# Reshaping a nanobody against a Listeria DUF961 protein

The surface this nanobody covered on its target, a DUF961 family protein from Listeria, was assembled from the N-terminal segment, a loop with acidic and aromatic residues, and a strand near the C-terminus.

Target sequence: MEKIALKASEMNLVFGGKDESKDVYAGYGRARQLTHRYIRAFGADFPSGADILIPASAGEKELKYKTKIRLVNPYAVPATRRIDSNNALVDWTIHVDDVIPF

Starting nanobody: QVQLQESGGGLVQAGGSLRLSCAASRSILSIYMMNWYRQPPGMQRELVATIFVGDLTWYADSVKGRFTISRDRARNTVYLQMNSLKPEDTGVYYCNAQRKIGPGSGTLAYWGQGTQVTVSS

This is the structural model for those sequences.
């Protein structure tokens, strides 16, 4: 499935919270390293919420609930997840270079 | 269940225009995004244009500035206006819907049967 580059200027998003259980790591055991931080955002195109992954190199963000945010270089990435042998869902995640409050 | 029916394909000379329609069965309120794909002769299916539930749009580089995706919510129909058509736009065009099943992030995909577009030089 195709990655979809999004136009940041056309997205109207507000911060909806963190969920550290969805942060992404690489490596093993104590060598495991945080690679991406997860946040949730809400907007007209994402009424159930947008799942956003931010590179750890962009730093930790201090965001308040409902703060307006702008995404840097956003693109939507689909991933197929099987429910059983005959059924699958597509999970959508937005990858960004950074998130900026404004 | 969502059923999708494409229409509006045909034979057109290079430089011409066509408007494709994709009529969805009655319930599209849970549609997360609607897509147009195309399959050129002997090639893999490729994504051409996307419209999200809030009208955010995306286009493949090969069609930017020539194609416009739009929606009529009252008619449960999505359109692809194709202008300045080129022979390389030839292919079967498929409508695709990504329907949100519940409060999670997952979607279920539905496909139309396709409509042929042929652009002669």
């Amino acid at each position: 499935m195709e990655k979809i580059a999004l136009k940041a200027s056309e997205m109207n998003l507000v911060f909806g919270g963190k969920d550290e259980s969805k942060d992404v790591y690489a490596g093993y055991g104590r060598a495991r390293q945080l690679t991406h931080r997860y946040i949730r955002a809400f907007g007209a195109d994402f009424p159930s919420g947008a799942d956003i992954l931010i590179p750890a190199s962009a730093g930790e963000k201090e965001l308040k609930y409902k703060t307006k945010i702008r995404l840097v270089n956003p693109y939507a990435v689909p991933a197929t997840r099987r429910i059983d042998s005959n059924n699958a869902l597509v999970d959508w995640t937005i990858h960004v270079d950074d998130v900026i409050p404004f | 269940q969502v059923q999708l029916q494409e229409s509006g394909g045909g034979l057109v000379q290079a430089g011409g225009s066509l408007r494709l329609s994709c009529a969805a069965s009655r319930s599209i309120l849970s549609i997360y995004m609607m897509n147009w794909y195309r399959q050129p002769p002997g090639m893999q299916r490729e994504l051409v244009a996307t419209i999200f539930v809030g009208d955010l749009t995306w286009y493949a580089d090969s069609v930017k500035g020539r194609f416009t995706i739009s929606r009529d919510r009252a008619r449960n129909t999505v359109y692809l206006q194709m202008n300045s058509l080129k022979p390389e736009d030839t292919g079967v065009y498929y409508c695709n819907a990504q329907r949100k099943i519940g409060p999670g992030s997952g979607t279920l995909a539905y496909w139309g049967q396709g409509t042929q577009v042929t652009v002669s030089s």

Residues are numbered sequentially along each chain, without an antibody numbering scheme. The binder's CDR2 lay across target I4, A5, L6 and the D45–P47 loop, CDR1 leaned on target F46 and W92, and CDR3 followed the target's L89–W92 strand.

All structures and effects here came from comparing computed models, and none was measured. Each trial was built on the best design so far, called the reference.

## Trial 1: F52->Y

Binder F52, in CDR2, packed against target L6, D45 and F46. F52->Y was predicted to weaken binding. The variant could not be placed reliably, leaving no contacts to inspect. Tyrosine adds only a hydroxyl, which may have been costly to bury against the leucine and phenylalanine.

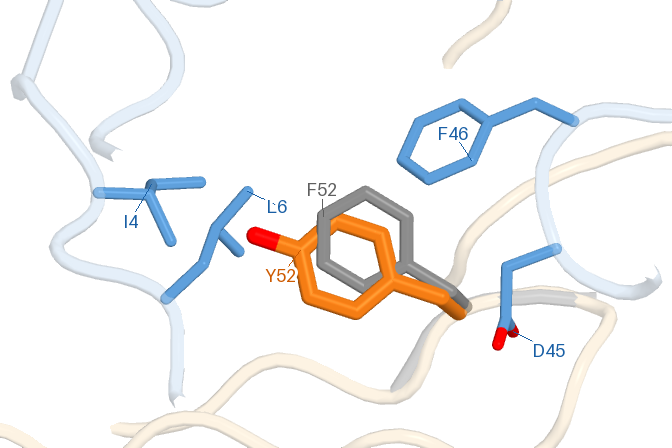
F52->Y, laid onto the reference pose near target I4, L6, D45 and F46, with the old side chain gray, the new one orange and target residues blue. Only one of the repeated predictions is pictured each time, with dashes for its possible hydrogen bonds; the text goes by what most predictions agree on, which may be fewer bonds.

## Trial 2: M33->I

In the binder's CDR1, M33 rested on target W92. M33->I came out as probably looser than the reference, with no dependable binding geometry. Both residues are hydrophobic, so shape is the likelier explanation: isoleucine branches right beside the backbone, where methionine is slender.

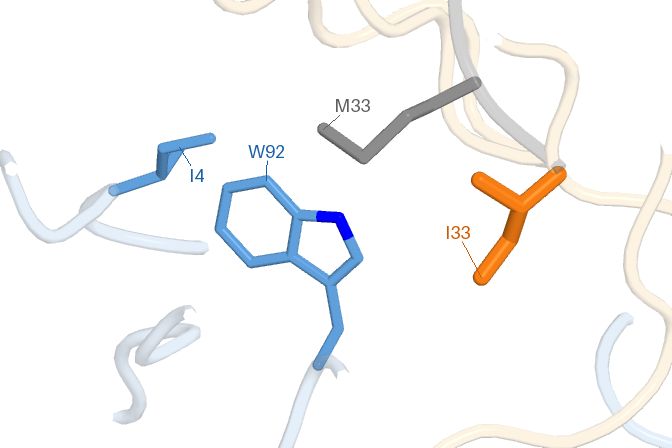
M33->I beside target I4 and W92.

## Trial 3: Y32->G

The neighbouring binder residue, Y32, touched both F46 and W92 of the target. With Y32->G, the predicted interaction was undermined and its orientation became uncertain. Glycine removes the whole side chain and frees the backbone, either of which could have unsettled CDR1.

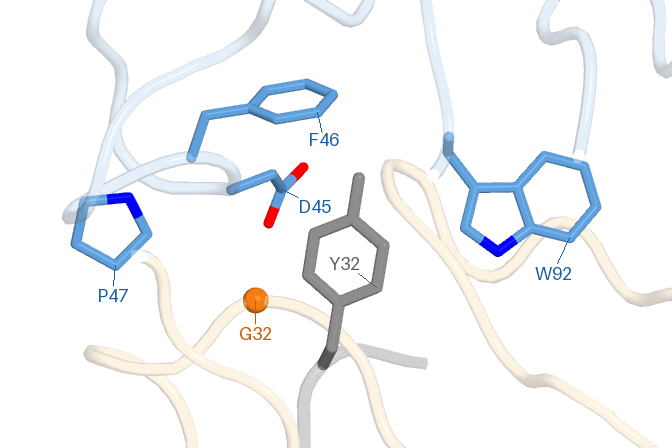
Y32->G with target D45, F46, P47 and W92.

## Trial 4: F52->I + T57->H + Q98->V

Binder F52 sat on the target's L6/D45/F46 patch, T57 in CDR2 grazed target E10, and Q98 in CDR3 packed on target W92. With all three changes, the complex was expected to be less stable. No trustworthy pose emerged. Losing the flat ring at 52 is a plausible cause, but it cannot be separated from the other two changes.

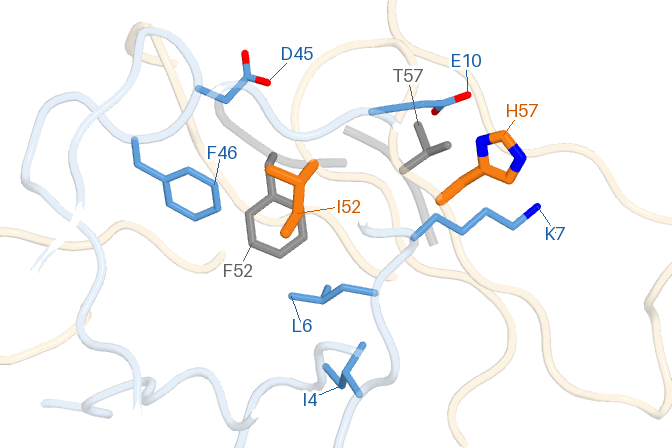
F52->I and T57->H near target I4, L6, K7, E10, D45 and F46.

## Trial 5: W58->Q + G106->M

Binder W58, in CDR2, covered target I4 and A5 and hydrogen-bonded to the A5 backbone, while G106 in CDR3 only brushed target L89, V90 and D91. Predicted binding held about steady, and the reference was kept.

Q58 preserved the packing and the hydrogen bond, and M106 reached target L89 and D91. Binder K100 gained packing on target S48, and S105 a backbone hydrogen bond with W92. Binder L47 lost its packing on target E2, and T107 one hydrogen bond to V90. These gains and losses may have cancelled.

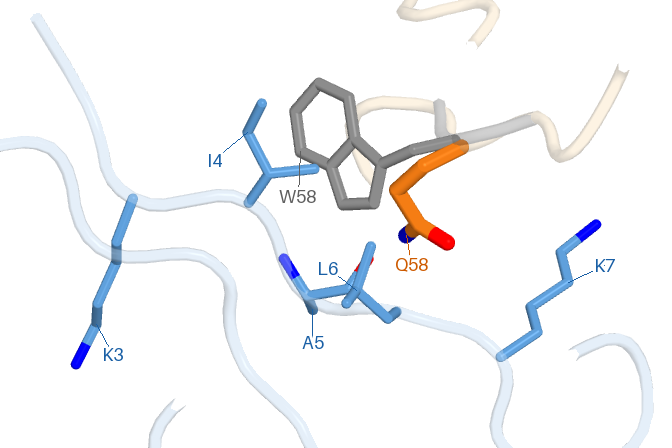
W58->Q along target K3, I4, A5, L6 and K7.

## Trial 6: Y32->R + T57->R + T107->V

Binder Y32 contacted target F46 and W92, and T57 was at the fringe near E10. T107, in CDR3, paired its backbone with target V90 and made further hydrogen bonds to the V90 backbone and to W92. Against the reference, this variant was predicted to bind worse, and the model left its placement unresolved. Valine has threonine's shape without the hydroxyl, so it cannot make side-chain hydrogen bonds, though either arginine could also have contributed.

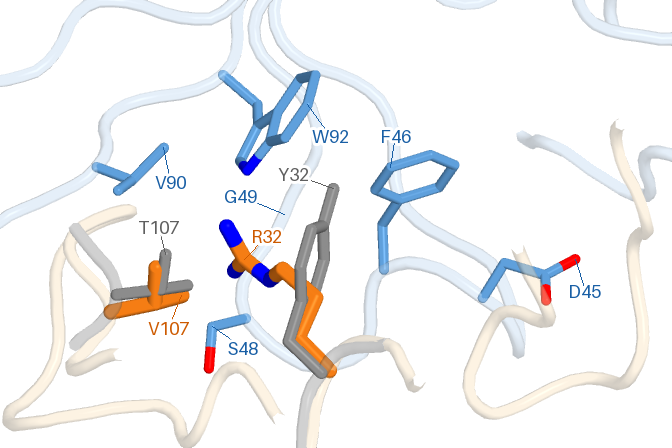
T107->V and Y32->R among target D45, F46, S48, G49, V90 and W92.

## Trial 7: Y32->D + K100->L

Here binder Y32, against target F46 and W92, changed along with K100, a CDR3 residue that skimmed target S48. The pair weakened modelled binding and gave no convincing arrangement. A carboxylate would be a poor partner for two aromatic rings, especially near target D45, but the effect of L100 was not separated out.

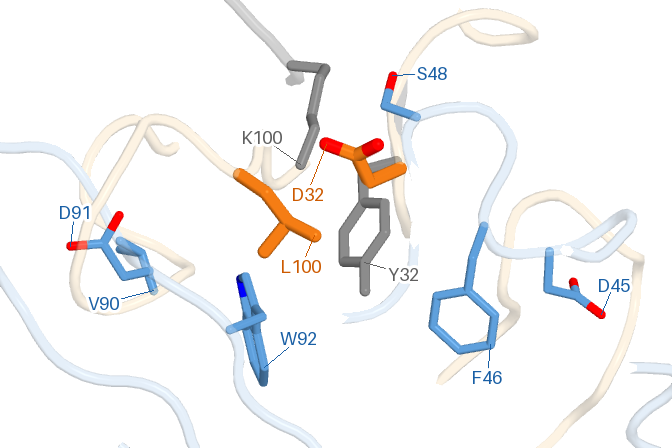
Y32->D and K100->L, laid onto the reference pose near target D45, F46, S48, V90, D91 and W92.

## Trial 8: F52->K

Lysine replaced the binder ring that lay on target L6, D45 and F46. F52->K was flagged as probably looser than the reference, and it did not settle into a credible pose. Although lysine could in principle pair with D45, this site apparently valued a broad nonpolar face over a complementary charge.

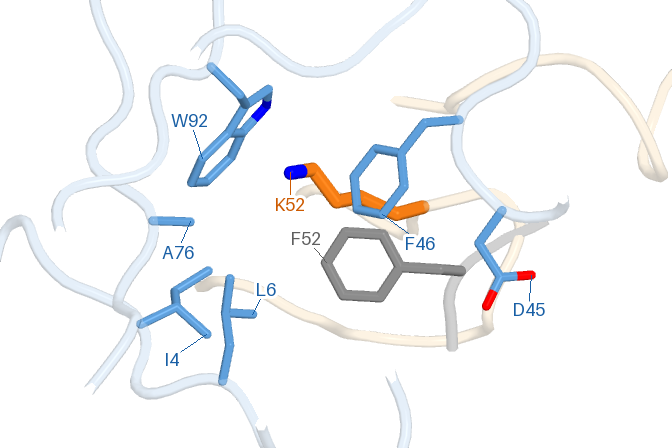
F52->K amid target I4, L6, D45, F46, A76 and W92.

## Trial 9: G106->R

Binder G106 had made only glancing contact with target L89, V90 and D91. G106->R reinforced the predicted interaction, and this design became the reference.

R106 packed on L89 and D91 and formed a salt bridge with D91. Binder S105 gained hydrogen bonds to the backbones of target G49 and W92, and binder A109 paired its backbone with target A88, while T107 gave up one bond to V90. Methionine had offered similar packing in trial 5, which suggests that the charge mattered, although that trial also changed position 58.

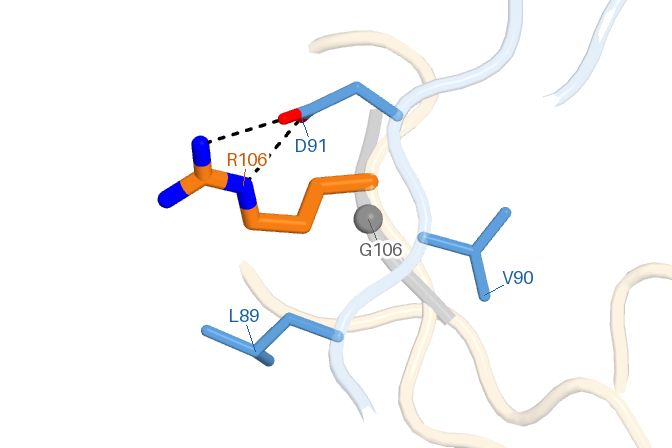
G106->R against target L89, V90 and D91.

## Trial 10: F52->V + Q98->W

In the new reference, binder F52 still covered target L6, D45 and F46, and Q98 packed on target M1 and W92. With both changes, the complex was expected to be far less stable. Its geometry was too uncertain to read. Valine may have left a hollow at 52, tryptophan may have crowded W92, or both.

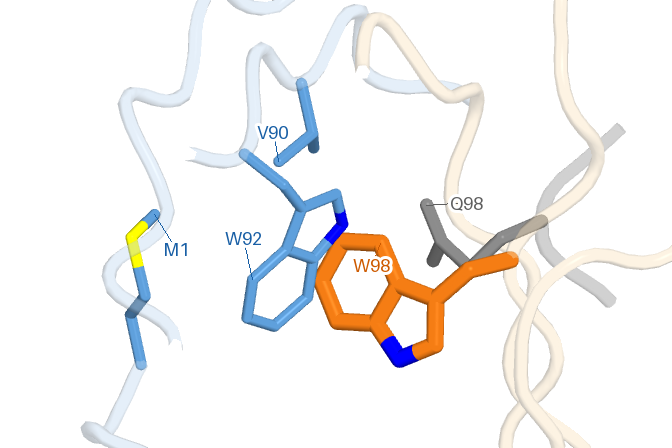
Q98->W near target M1, V90 and W92.

## Trial 11: Y32->L + F52->W + D55->G

Binder Y32 touched target F46 and W92, F52 touched L6, D45 and F46, and D55 in CDR2 made a backbone hydrogen bond to target D45. Predicted binding improved greatly, and all three changes were carried forward.

W52 kept the phenylalanine's contacts and extended to target A76. L32 retained only W92, and G55 kept the bond to D45. Binder K100 gained packing on target P47, and G104 paired its backbone with S48, while S105 lost its hydrogen bond to target D51. The larger ring probably filled its site better, and removing an aspartate beside D45 may have relieved repulsion, but no single change can be credited.

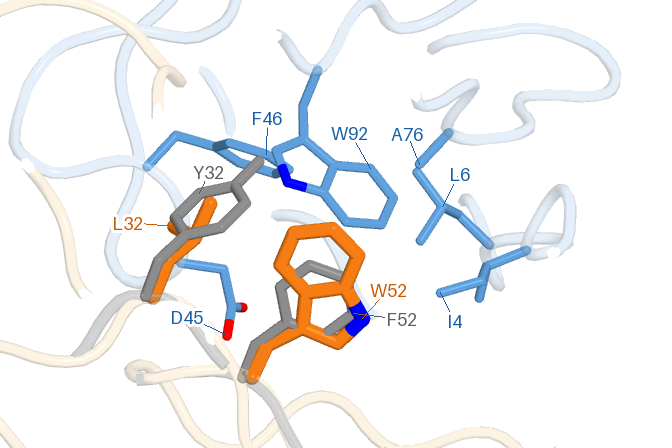
F52->W and Y32->L with target I4, L6, D45, F46, A76 and W92.

## Trial 12: M33->L + W58->Y

Binder M33 lay on target W92, and W58 packed on target I4 and A5, by now without its hydrogen bond. The double variant was predicted to bind better than the reference and replaced it.

Both new residues kept their predecessors' partners. Binder T50 regained packing on target I4, while L32 drew away from W92. So small a shift does not clearly explain the gain. Leucine branches farther from the backbone than the isoleucine of trial 2, which may be why it was accommodated, though its surroundings had changed too.

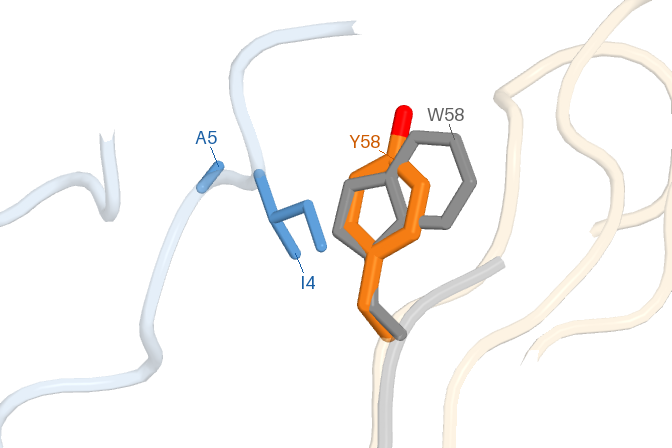
W58->Y over target I4 and A5.

## Trial 13: W52->R + Y110->P

Binder W52 spanned target L6, D45, F46 and A76, whereas Y110 in CDR3 scarcely reached target N87. Together the changes sharply weakened predicted binding, and no reliable complex was obtained. Arginine probably suited the nonpolar patch as poorly as lysine had, and proline could have distorted the backbone next to A109.

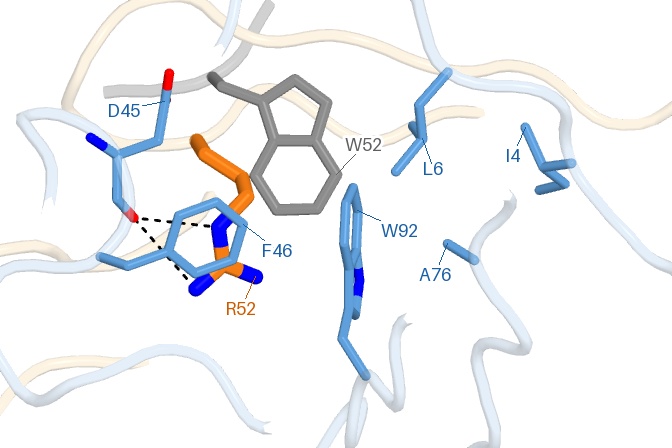
W52->R among target I4, L6, D45, F46, A76 and W92.

## Trial 14: N35->F

Binder N35, at the end of CDR1, made only marginal contact with target M1 and I4. N35->F was judged probably looser than the reference.

F35 did pack on target I4 and W92, and binder W52 and R106 added packing on W92 and D91, respectively. However, binder L47 lost its backbone hydrogen bond to target E2, T50 lost I4, and L56 lost its packing on D45. The ring may have acted as a wedge, making its own contacts at the expense of others.

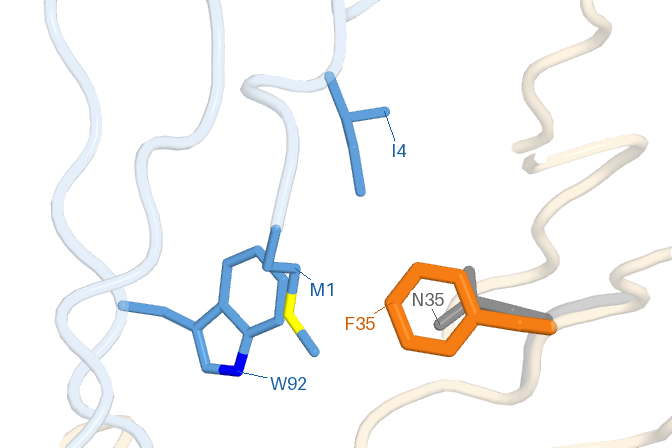
N35->F beside target M1, I4 and W92.

## Trial 15: L56->V + P103->K + L108->E

Binder L56, in CDR2, packed on target E10, M11 and D45, with a backbone hydrogen bond to D45. In CDR3, P103 grazed target S48 and L108 packed on target L89. These changes severely undermined the modelled interaction.

V56 kept E10 and D45 but fell short of M11, E108 only skirted target N87, A88 and L89, and K103 stayed peripheral. Binder L47 also lost packing on target E2, and Q98 its hydrogen bond to W92. Giving up hydrophobic contact in both loops seems a likely cause, though the individual shares are unknown.

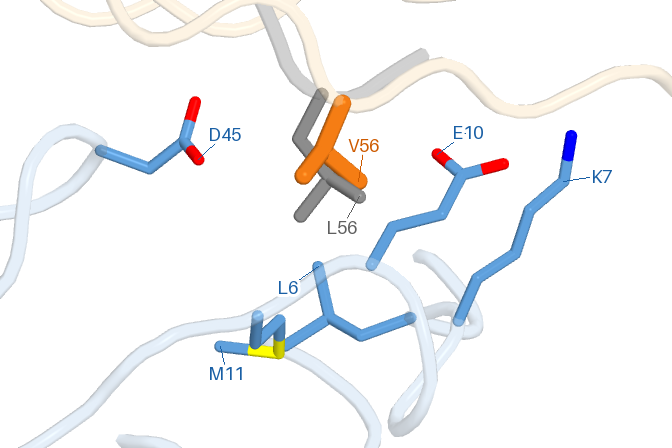
L56->V near target L6, K7, E10, M11 and D45.

## Trial 16: T50->L + S105->P

Binder T50, in CDR2, packed on target I4. S105, in CDR3, hydrogen-bonded to the backbones of target G49 and W92 and also packed on W92. With this pair, the complex was expected to be less stable.

L50 made only light contact with I4 and W92, and P105 packed on target D51 in place of the serine's bonds. Hydrogen bonds from binder L47, G104 and T107 to target E2, S48 and W92, respectively, also disappeared, despite new packing by binder Q98, K100 and R106. Proline has neither a hydroxyl nor a backbone NH, so it plausibly disrupted this network, although L50 may share responsibility.

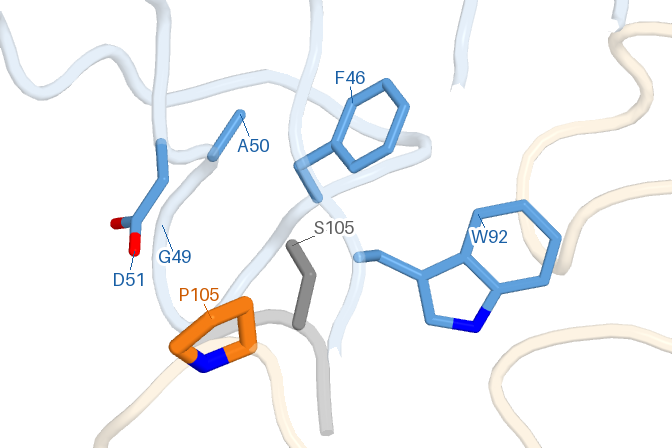
S105->P with target F46, G49, A50, D51 and W92.

## The resulting design

The best design came from trial 12 and carried Y32->L + M33->L + F52->W + D55->G + W58->Y + G106->R. It had a confidently modelled interface and was predicted to bind far better than the starting nanobody.

Final nanobody: QVQLQESGGGLVQAGGSLRLSCAASRSILSILLMNWYRQPPGMQRELVATIWVGGLTYYADSVKGRFTISRDRARNTVYLQMNSLKPEDTGVYYCNAQRKIGPGSRTLAYWGQGTQVTVSS

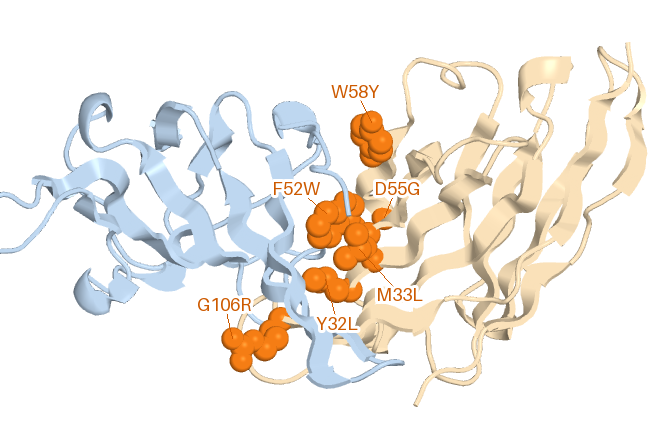
The whole final complex, with the target pale blue, the binder pale orange and side chains that differ from the start as orange spheres.

## What this target wants from a binder

In CDR2, the predictions favor a large aromatic at binder position 52, with tryptophan covering target L6, D45, F46 and A76 in the best design. Backbone hydrogen bonds from binder 54–56 held target D45, with glycine at 55 and a leucine at 56 long enough to reach M11. Tyrosine at 58 covered target I4 and A5, though glutamine made similar contacts. In CDR1, the favored design had leucines at 32 and 33, the latter on target W92.

In CDR3, the models favor extensive hydrogen bonding: binder G104, S105, T107 and A109 paired their backbones with target S48, W92, V90 and A88, respectively. Small hydroxyl-bearing residues at 105 and 107 and glutamine at 98 fitted this network. Arginine at 106 paired with target D91, despite lying near target R81, and hydrophobic binder I101 and L108 covered target L89.

The single changes argue against tyrosine or lysine at binder position 52, glycine at 32, isoleucine at 33 and a bulky ring at 35. Less directly, the combined changes disfavor small aliphatic residues or arginine at 52, charge at 32 or 108, a shorter side chain at 56, valine at 107 and proline at 105 or 110.